The target is a GCN5-related N-acetyltransferase from Paracoccaceae.

Target sequence: MSLLDDPREDHLRQSWRDLVERRMPRFAVKRAWPVADANDLARILLDVAAQRPWANETRRPAGIDAPNAVLEDAIALGEAVLEGSADFVALNRVSLQMRGKLRQSA

Starting binder sequence: MKPSISEEVYRLLKDLPEDAREDIKEEIRKMAREARMENLKRFLEAAEKFVDNPSSPERERKMLRELSKLEEVLKLIFKIRIERRLREQ

Predicted structure:
């Protein structure tokens, strides 16, 4: 069975995959972001969209099986980064803070 | 001139239709239950109270003070979720 057999159900997942596997990594390289890997980018977006540490998943990229609302919000955040209206460094910082990985308390 | 995200959030909550208030308060409570960051929790609590009584200057000032302490990306995701919830009503 192919995930491409139902293009209506695949459009959201296709957009998500394209965003985190192609579009954002190319931007990350140009801007020398601290992360460029698709799964790191996906995790960061999902953490902020869901407002909690996103659970580990076996399927790639992270979030491919997420509820549609979570993916829509995560895509909107990623699009805002590409447009220049959201700061990726801030997204990364919030993600790390949610996970307790910032070294200094504010 | 383009309004700030804070101004957009304020207008979004201030101008809620009366019949959307309870639904938006429930979305805000859901976000507060999920939030892991204390400053976000404080904003969400103040926002719920402001939506419950938007004519209160005290609730307005408290909500705006807590909003000003948030990272811009947290203001953005809040706006995204509220707007999506309004489209779904």
């Amino acid at each position: 069975m192919s995930l491409l057999d139902d293009p209506r159900e695949d459009h959201l997942r296709q957009s998500w995959r394209d965003l985190v596997e192609r579009r954002m990594p190319r931007f990350a390289v140009k801007r020398a972001w601290p992360v460029a890997d698709a799964n790191d980018l996906a995790r960061i977006l999902l953490d902020v969209a869901a407002q909690r540490p996103w659970a580990n998943e076996t399927r790639r990229p992270a979030g491919i099986d997420a509820p549609n609302a979570v993916l829509e919000d995560a895509i909107a955040l990623g699009e805002a980064v590409l447009e220049g209206s959201a700061d990726f460094v801030a997204l990364n910082r919030v993600s790390l803070q949610m996970r307790g990985k910032l070294r200094q308390s504010a | 001139m383009k309004p700030s995200i804070s101004e957009e959030v304020y207008r979004l909550l201030k101008d809620l239709p009366e019949d959307a208030r309870e639904d938006i308060k429930e979305e805000i409570r859901k976000m507060a239950r999920e939030a892991r960051m204390e400053n976000l929790k404080r904003f969400l609590e103040a926002a719920e109270k402001f939506v419950d009584n938007p004519s209160s200057p005290e609730r307005e000032r408290k909500m705006l003070r807590e909003l000003s302490k948030l990272e811009e990306v947290l203001k953005l995701i809040f706006k995204i979720r509220i707007e999506r919830r309004l489209r779904e009503q």

Every structure and outcome here comes from a computer model's prediction of the interface, and none has been confirmed by experiment.

What happens when p.Arg84Leu puts a leucine in the binder's fifth helix? The change is predicted to diminish binding sharply, and it is not kept. In the parent sequence, meaning the best design so far, Arg84 rests against target Ala69 and forms a salt bridge with target Asp73. Leucine is shorter and has no charge to pair with an aspartate, which may be why the mutant finds no reliable placement on the target.

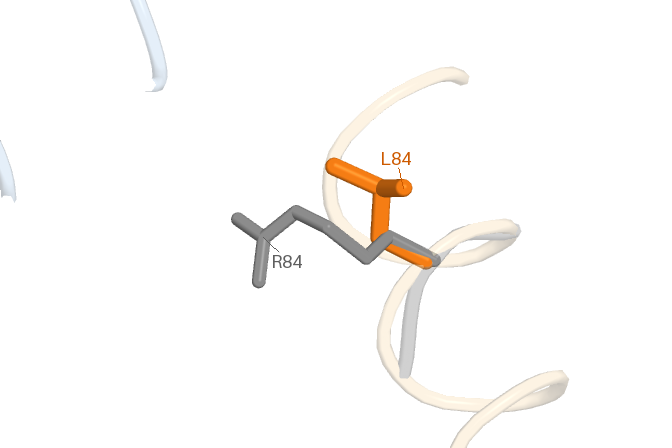
The site of p.Arg84Leu, with the old binder overlaid on the new pose, shows the old side chain in gray and the new in orange, while target residues, blue when drawn, are out of range. Throughout, dashed lines are the polar contacts of just the one model drawn; only those that persist from model to model count as bonds in the text.

Does the longer, unbranched side chain of p.Arg84Met fare differently? This mutant also comes out far behind in the prediction, so Arg84 stays. The model cannot settle on how the proteins meet. Methionine offers much of arginine's reach and flexibility, but it cannot form the salt bridge with target Asp73, which suggests that length alone is insufficient.

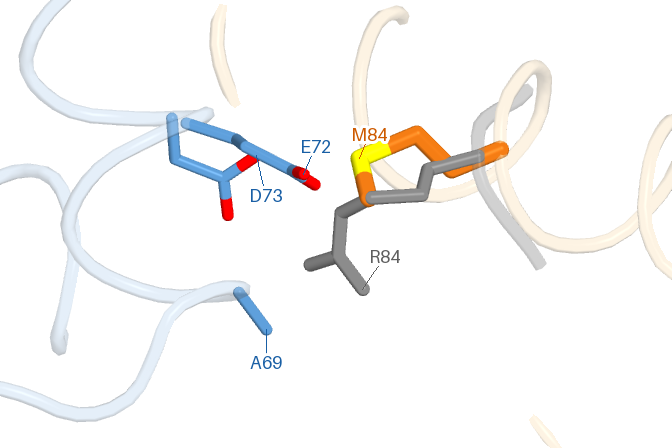
The p.Arg84Met change is shown with target Ala69, Glu72 and Asp73.

How about p.Arg36Pro, in the loop after the binder's second helix? It is predicted to boost binding and becomes part of the parent sequence. Arg36 lay against target Arg52 and Pro53, whereas Pro36 meets target Gln51 and Met98. Binder Arg81 gains a hydrogen bond to the backbone of target Ala49, although binder Met37 loses contact with target Met98, and binder Leu40 with target Gln51. Proline restricts the backbone and may hold the loop in a useful shape. Removing a positive charge from beside target Arg52 could also help.

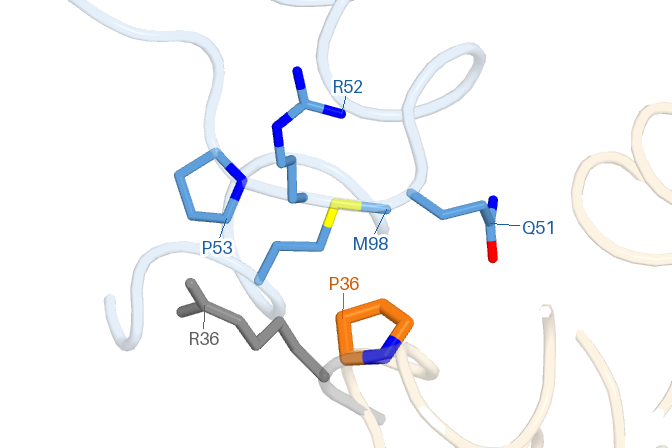
Target Gln51, Arg52, Pro53 and Met98 appear around p.Arg36Pro.

What does leucine do at the same position, in p.Pro36Leu? Predicted binding falls steeply, and proline is retained. Where Pro36 touched target Gln51 and Met98, the mutant has no dependable pose to inspect. Both side chains are nonpolar, so proline's contribution probably involves its compact ring or its constraint on the backbone.

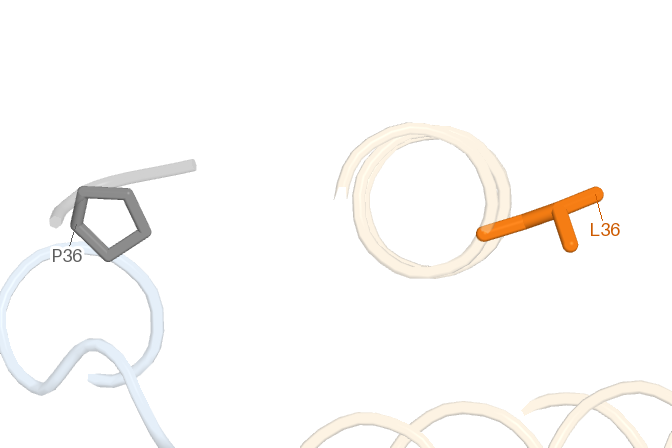
The old binder is overlaid on the new pose at p.Pro36Leu, with no target residue near enough to draw.

How does the design respond to p.Lys69Phe, in the binder's fourth helix? It comes out far behind in the prediction, and the change is dropped. Neither lysine nor phenylalanine makes a steady contact with the target here, so the contacts do not explain the loss. Trading a charged side chain for an aromatic one might affect the binder's own fold.

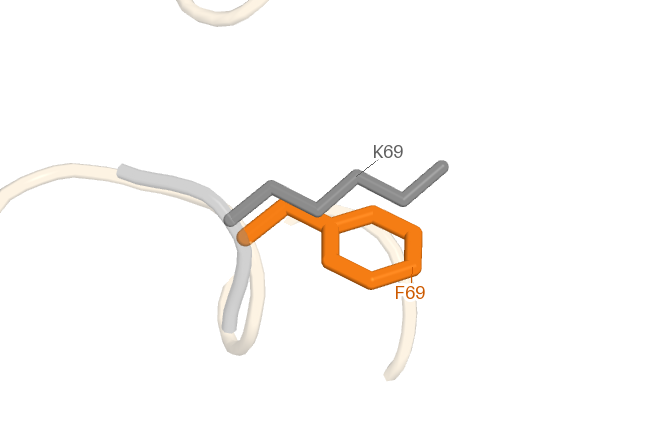
This view of p.Lys69Phe has no target residue within drawing range.

What follows from p.Met37Asn, next to the proline in the binder's loop? The model predicts greatly diminished binding, so methionine remains. Met37 lies against target Gln97, while the shorter, polar asparagine finds no lasting partner. Binder Pro36 also loses target Met98, binder Glu71 loses target Arg93 and Val94, and binder Glu88 ends up near the similarly charged target Glu72. The spread of these effects suggests that methionine helps seat the binder along this target helix.

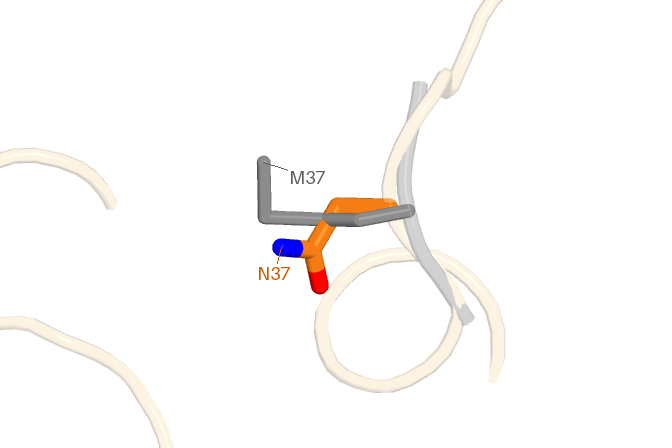
The p.Met37Asn site is shown with the old binder superimposed on the new pose and no target residue close enough to include.

Would a side chain that branches near the backbone suit the loop, as in p.Pro36Ile? The mutant trails the parent sequence by a wide margin in the prediction and is set aside. No trustworthy arrangement replaces the one in which Pro36 meets target Gln51 and Met98. Isoleucine limits backbone motion too, but it favors different angles from proline and is bulkier, either of which could matter.

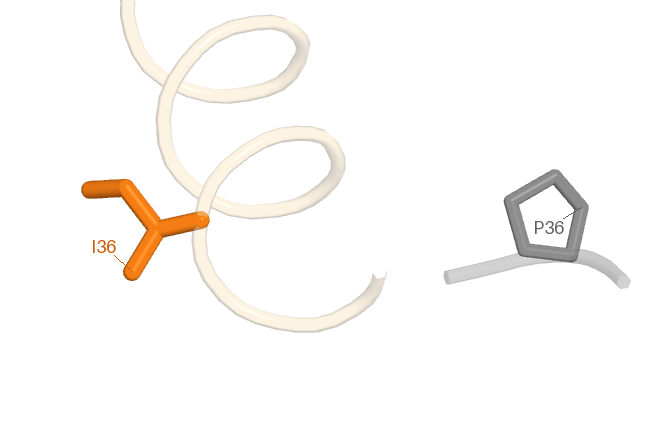
An overlay of the old binder on the new pose shows p.Pro36Ile, with no target residue in range.

And what of a negative charge there, through p.Pro36Asp? This change is predicted to diminish binding severely, leaving Pro36 in place. Proline's contacts with target Gln51 and Met98 give way to glancing ones with target Gln51, Arg52 and Pro53. An aspartate could in principle pair with that arginine, but no salt bridge appears. The mutant seems to give up packing without getting a charge pair in return.

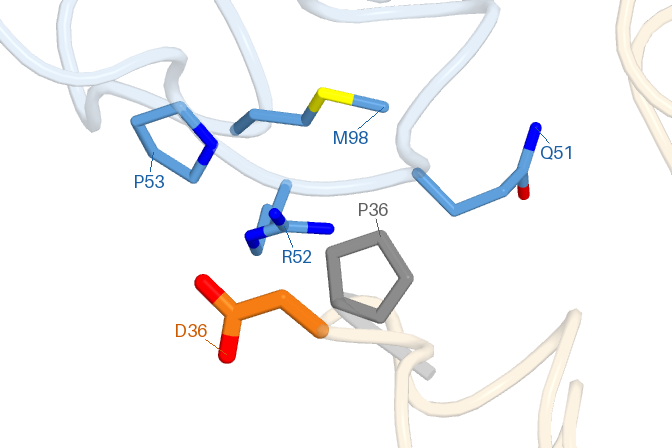
The p.Pro36Asp change is drawn beside target Gln51, Arg52, Pro53 and Met98.

What is the effect of p.Val73Glu, near the start of the binder's fifth helix? Predicted binding is essentially unchanged, and the parent sequence keeps valine. Both side chains lie against target Ala90 and Leu91, and glutamate adds a hydrogen bond to the backbone of target Asp87. Binder Arg84 also gains packing against target Glu72 and Asp73. However, binder Glu71 loses its salt bridge to target Arg93, binder Ile77 its contact with target Asp73, and binder Arg81 its hydrogen bond to target Ala49. The gains and losses plausibly cancel.

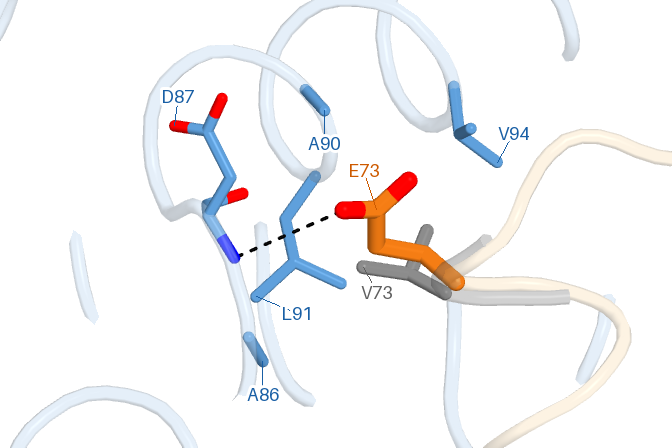
Target Ala86, Asp87, Ala90, Leu91 and Val94 are shown with p.Val73Glu.

Does it matter if p.Glu71Asp shortens an acidic side chain in the loop before that helix? The mutant comes out ahead in the prediction and becomes the parent sequence. Asp71 keeps the salt bridge to target Arg93 but gives up glutamate's contact with target Val94. Further along, binder Arg84 gains packing against target Glu72 and Asp73. There are apparent costs as well: binder Leu74 loses target Val94, binder Ile77 loses target Asp73, and binder Glu88 approaches the negative charge of target Glu72. A shorter link to Arg93 may let the helix settle more favorably, though such mixed contacts leave the reason uncertain.

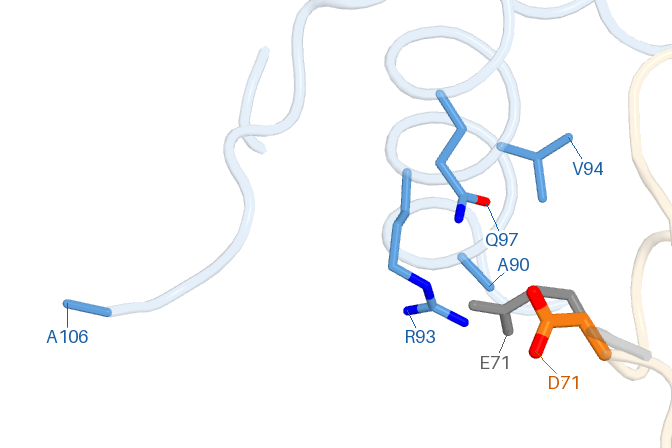
The view of p.Glu71Asp includes target Ala90, Arg93, Val94, Gln97 and Ala106.

In this new background, how does the aromatic ring of p.Arg84Tyr perform? It is predicted to diminish binding greatly and is not adopted. Arg84 lies along target Ala69, Glu72 and Asp73 and pairs with the aspartate's charge, whereas the mutant cannot be placed with confidence. Tyrosine can donate a hydrogen bond, but a neutral hydroxyl is probably a poor substitute for a positive charge on this acidic surface.

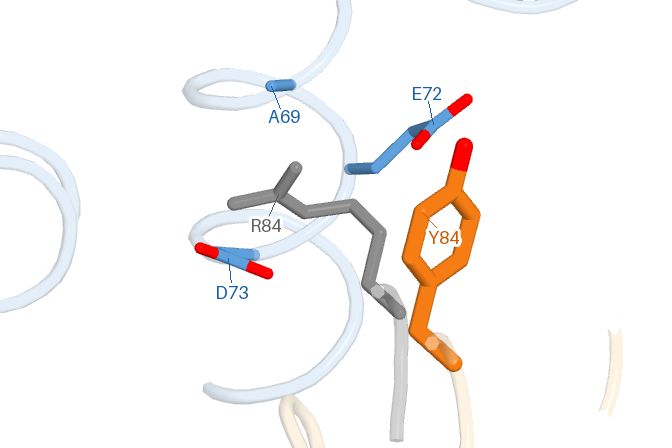
The p.Arg84Tyr change appears with target Ala69, Glu72 and Asp73.

What comes of neutralizing a charge in the binder's first helix with p.Glu8Gln? The prediction puts the mutant about level with the parent sequence, which keeps Glu8. Neither residue has a persistent contact with the target. Their similar size and polarity would be expected to leave the helix much as it was.

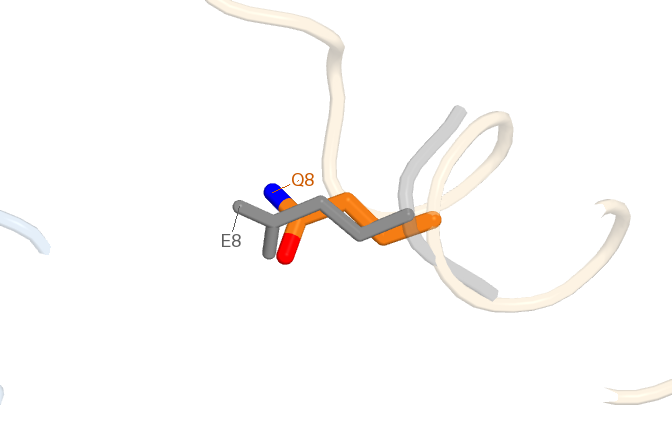
The p.Glu8Gln site is shown without target residues, as none lies close enough.

How does p.Ile5His, in the same helix, compare? It makes little difference to predicted binding and is not carried forward. Ile5 only grazes target Ser85, while histidine forms a hydrogen bond to that residue's backbone. A hydrogen bond at the edge of an interface competes with water, which may explain why this one brings no clear benefit.

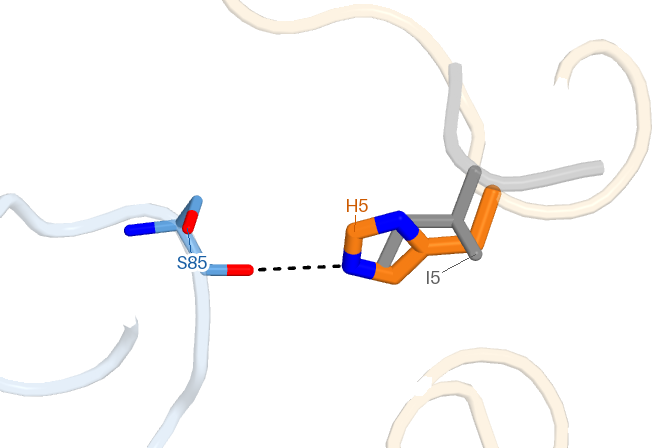
Target Ser85 is drawn next to p.Ile5His.

Does p.Arg84Met behave differently now that the binder carries Pro36 and Asp71? Once again it comes out far behind in the prediction, and arginine stays. The parent sequence packs Arg84 against target Ala69, Glu72 and Asp73, with a salt bridge to the last, but the mutant's position on the target is unresolved. The changes elsewhere apparently do not relieve the need for that charge pair.

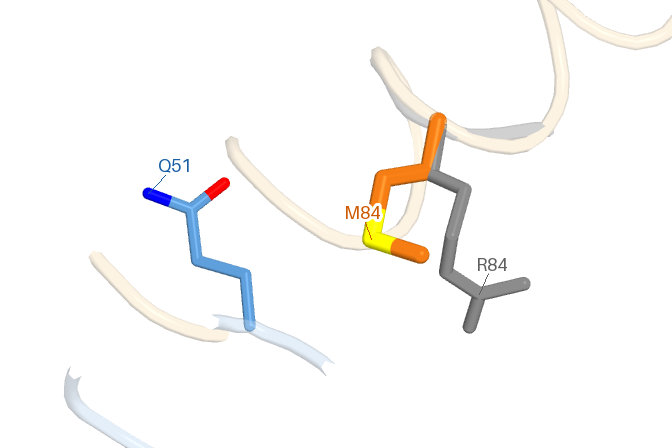
The p.Arg84Met change is shown with target Gln51, the old binder being overlaid on the new pose.

What about the broad ring system of p.Arg84Trp? Predicted binding drops heavily, so the parent sequence stands. No convincing pose takes the place of arginine's fit against target Ala69, Glu72 and Asp73. Tryptophan supplies ample surface and a hydrogen bond donor, but like leucine, methionine and tyrosine it lacks a positive charge, the likeliest shared cause of their results.

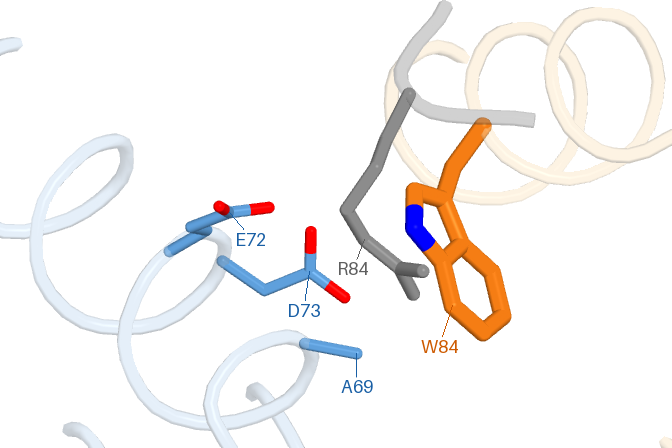
Target Ala69, Glu72 and Asp73 accompany p.Arg84Trp in this view.

What happens if p.Pro36Arg returns the binder's loop to its starting residue? The change is predicted to diminish binding, and Pro36 is kept. Arginine touches target Pro53 in place of Gln51 and Met98. Binder Leu40 regains target Gln51, while binder Arg81 loses its hydrogen bond to the backbone of target Ala49. The setback is milder than those seen with leucine, isoleucine or aspartate, perhaps because a long, flexible arginine can still rest on the target's loop.

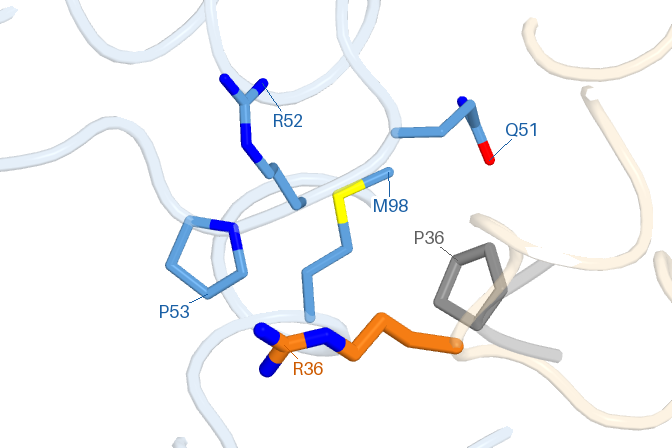
The p.Pro36Arg change is pictured with target Gln51, Arg52, Pro53 and Met98.

What does p.Ile77Ala do by trimming a side chain in the binder's fifth helix to a methyl group? It is predicted to boost binding and is carried forward. Ile77 touched target Val48, Ala49 and Leu77, and alanine retains only Val48. Binder Arg81 also loses its hydrogen bond to target Ala49. In exchange, the binder's second helix engages: Met31 meets target Gln51, and Glu34 lies against target Arg52 and forms a salt bridge with it. Isoleucine may have acted as a spacer, with the smaller residue letting other parts of the binder reach the target.

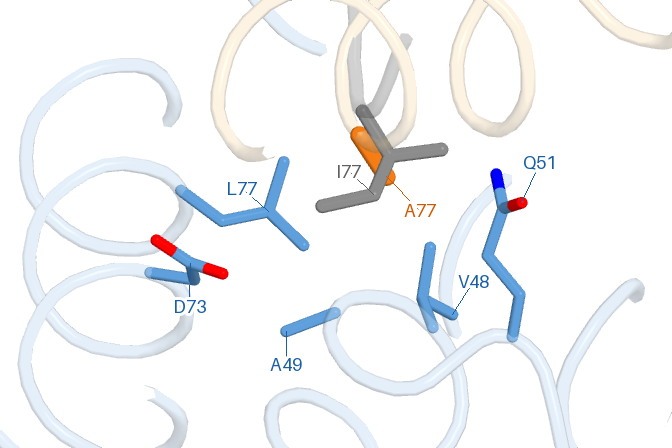
Target Val48, Ala49, Gln51, Asp73 and Leu77 are drawn around p.Ile77Ala.

The best design in the series is p.Arg36Pro + p.Glu71Asp + p.Ile77Ala, which comes out far ahead of the starting binder in the prediction and has a confidently modelled interface.

Final binder sequence: MKPSISEEVYRLLKDLPEDAREDIKEEIRKMAREAPMENLKRFLEAAEKFVDNPSSPERERKMLRELSKLDEVLKLAFKIRIERRLREQ

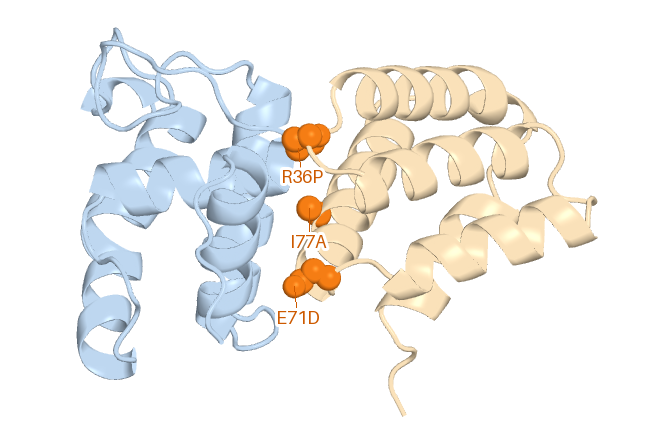
The whole final complex has the target in pale blue and the binder in pale orange, with the side chains that differ from the start as orange spheres.

The predictions favor a binder that presents arginine at position 84 to the acidic patch formed by target Glu72 and Asp73. In the final model, this arginine forms a salt bridge with Asp73 and a hydrogen bond to the backbone of target Ala69. In the binder's loop they favor proline at 36, against target Gln51, Arg52, Pro53 and Met98, and methionine at 37, against target Gln97 and Met98. Nearby, binder Glu34 complements the charge of target Arg52, though no mutant tests it.

Smaller residues are preferred at binder position 77, where alanine faces target Val48, and at 71, where aspartate outranks glutamate. That aspartate pairs with target Arg93 when introduced but rests on target Val94 in the final model, so its advantage cannot be pinned on the salt bridge. Along the fifth helix, nonpolar binder residues cover a largely hydrophobic surface: Val73 and Leu74 together meet target Ala90, Leu91 and Val94, while Leu76 and Ile80 meet target Leu77. Of these, only position 73 is varied, and it tolerates glutamate.

The predictions argue against uncharged aliphatic or aromatic residues at binder position 84, against every replacement tried for Pro36, and against asparagine at 37. They also disfavor phenylalanine at 69, even though it has no steady contact with the target, and they show no clear gain from the changes at 5 and 8.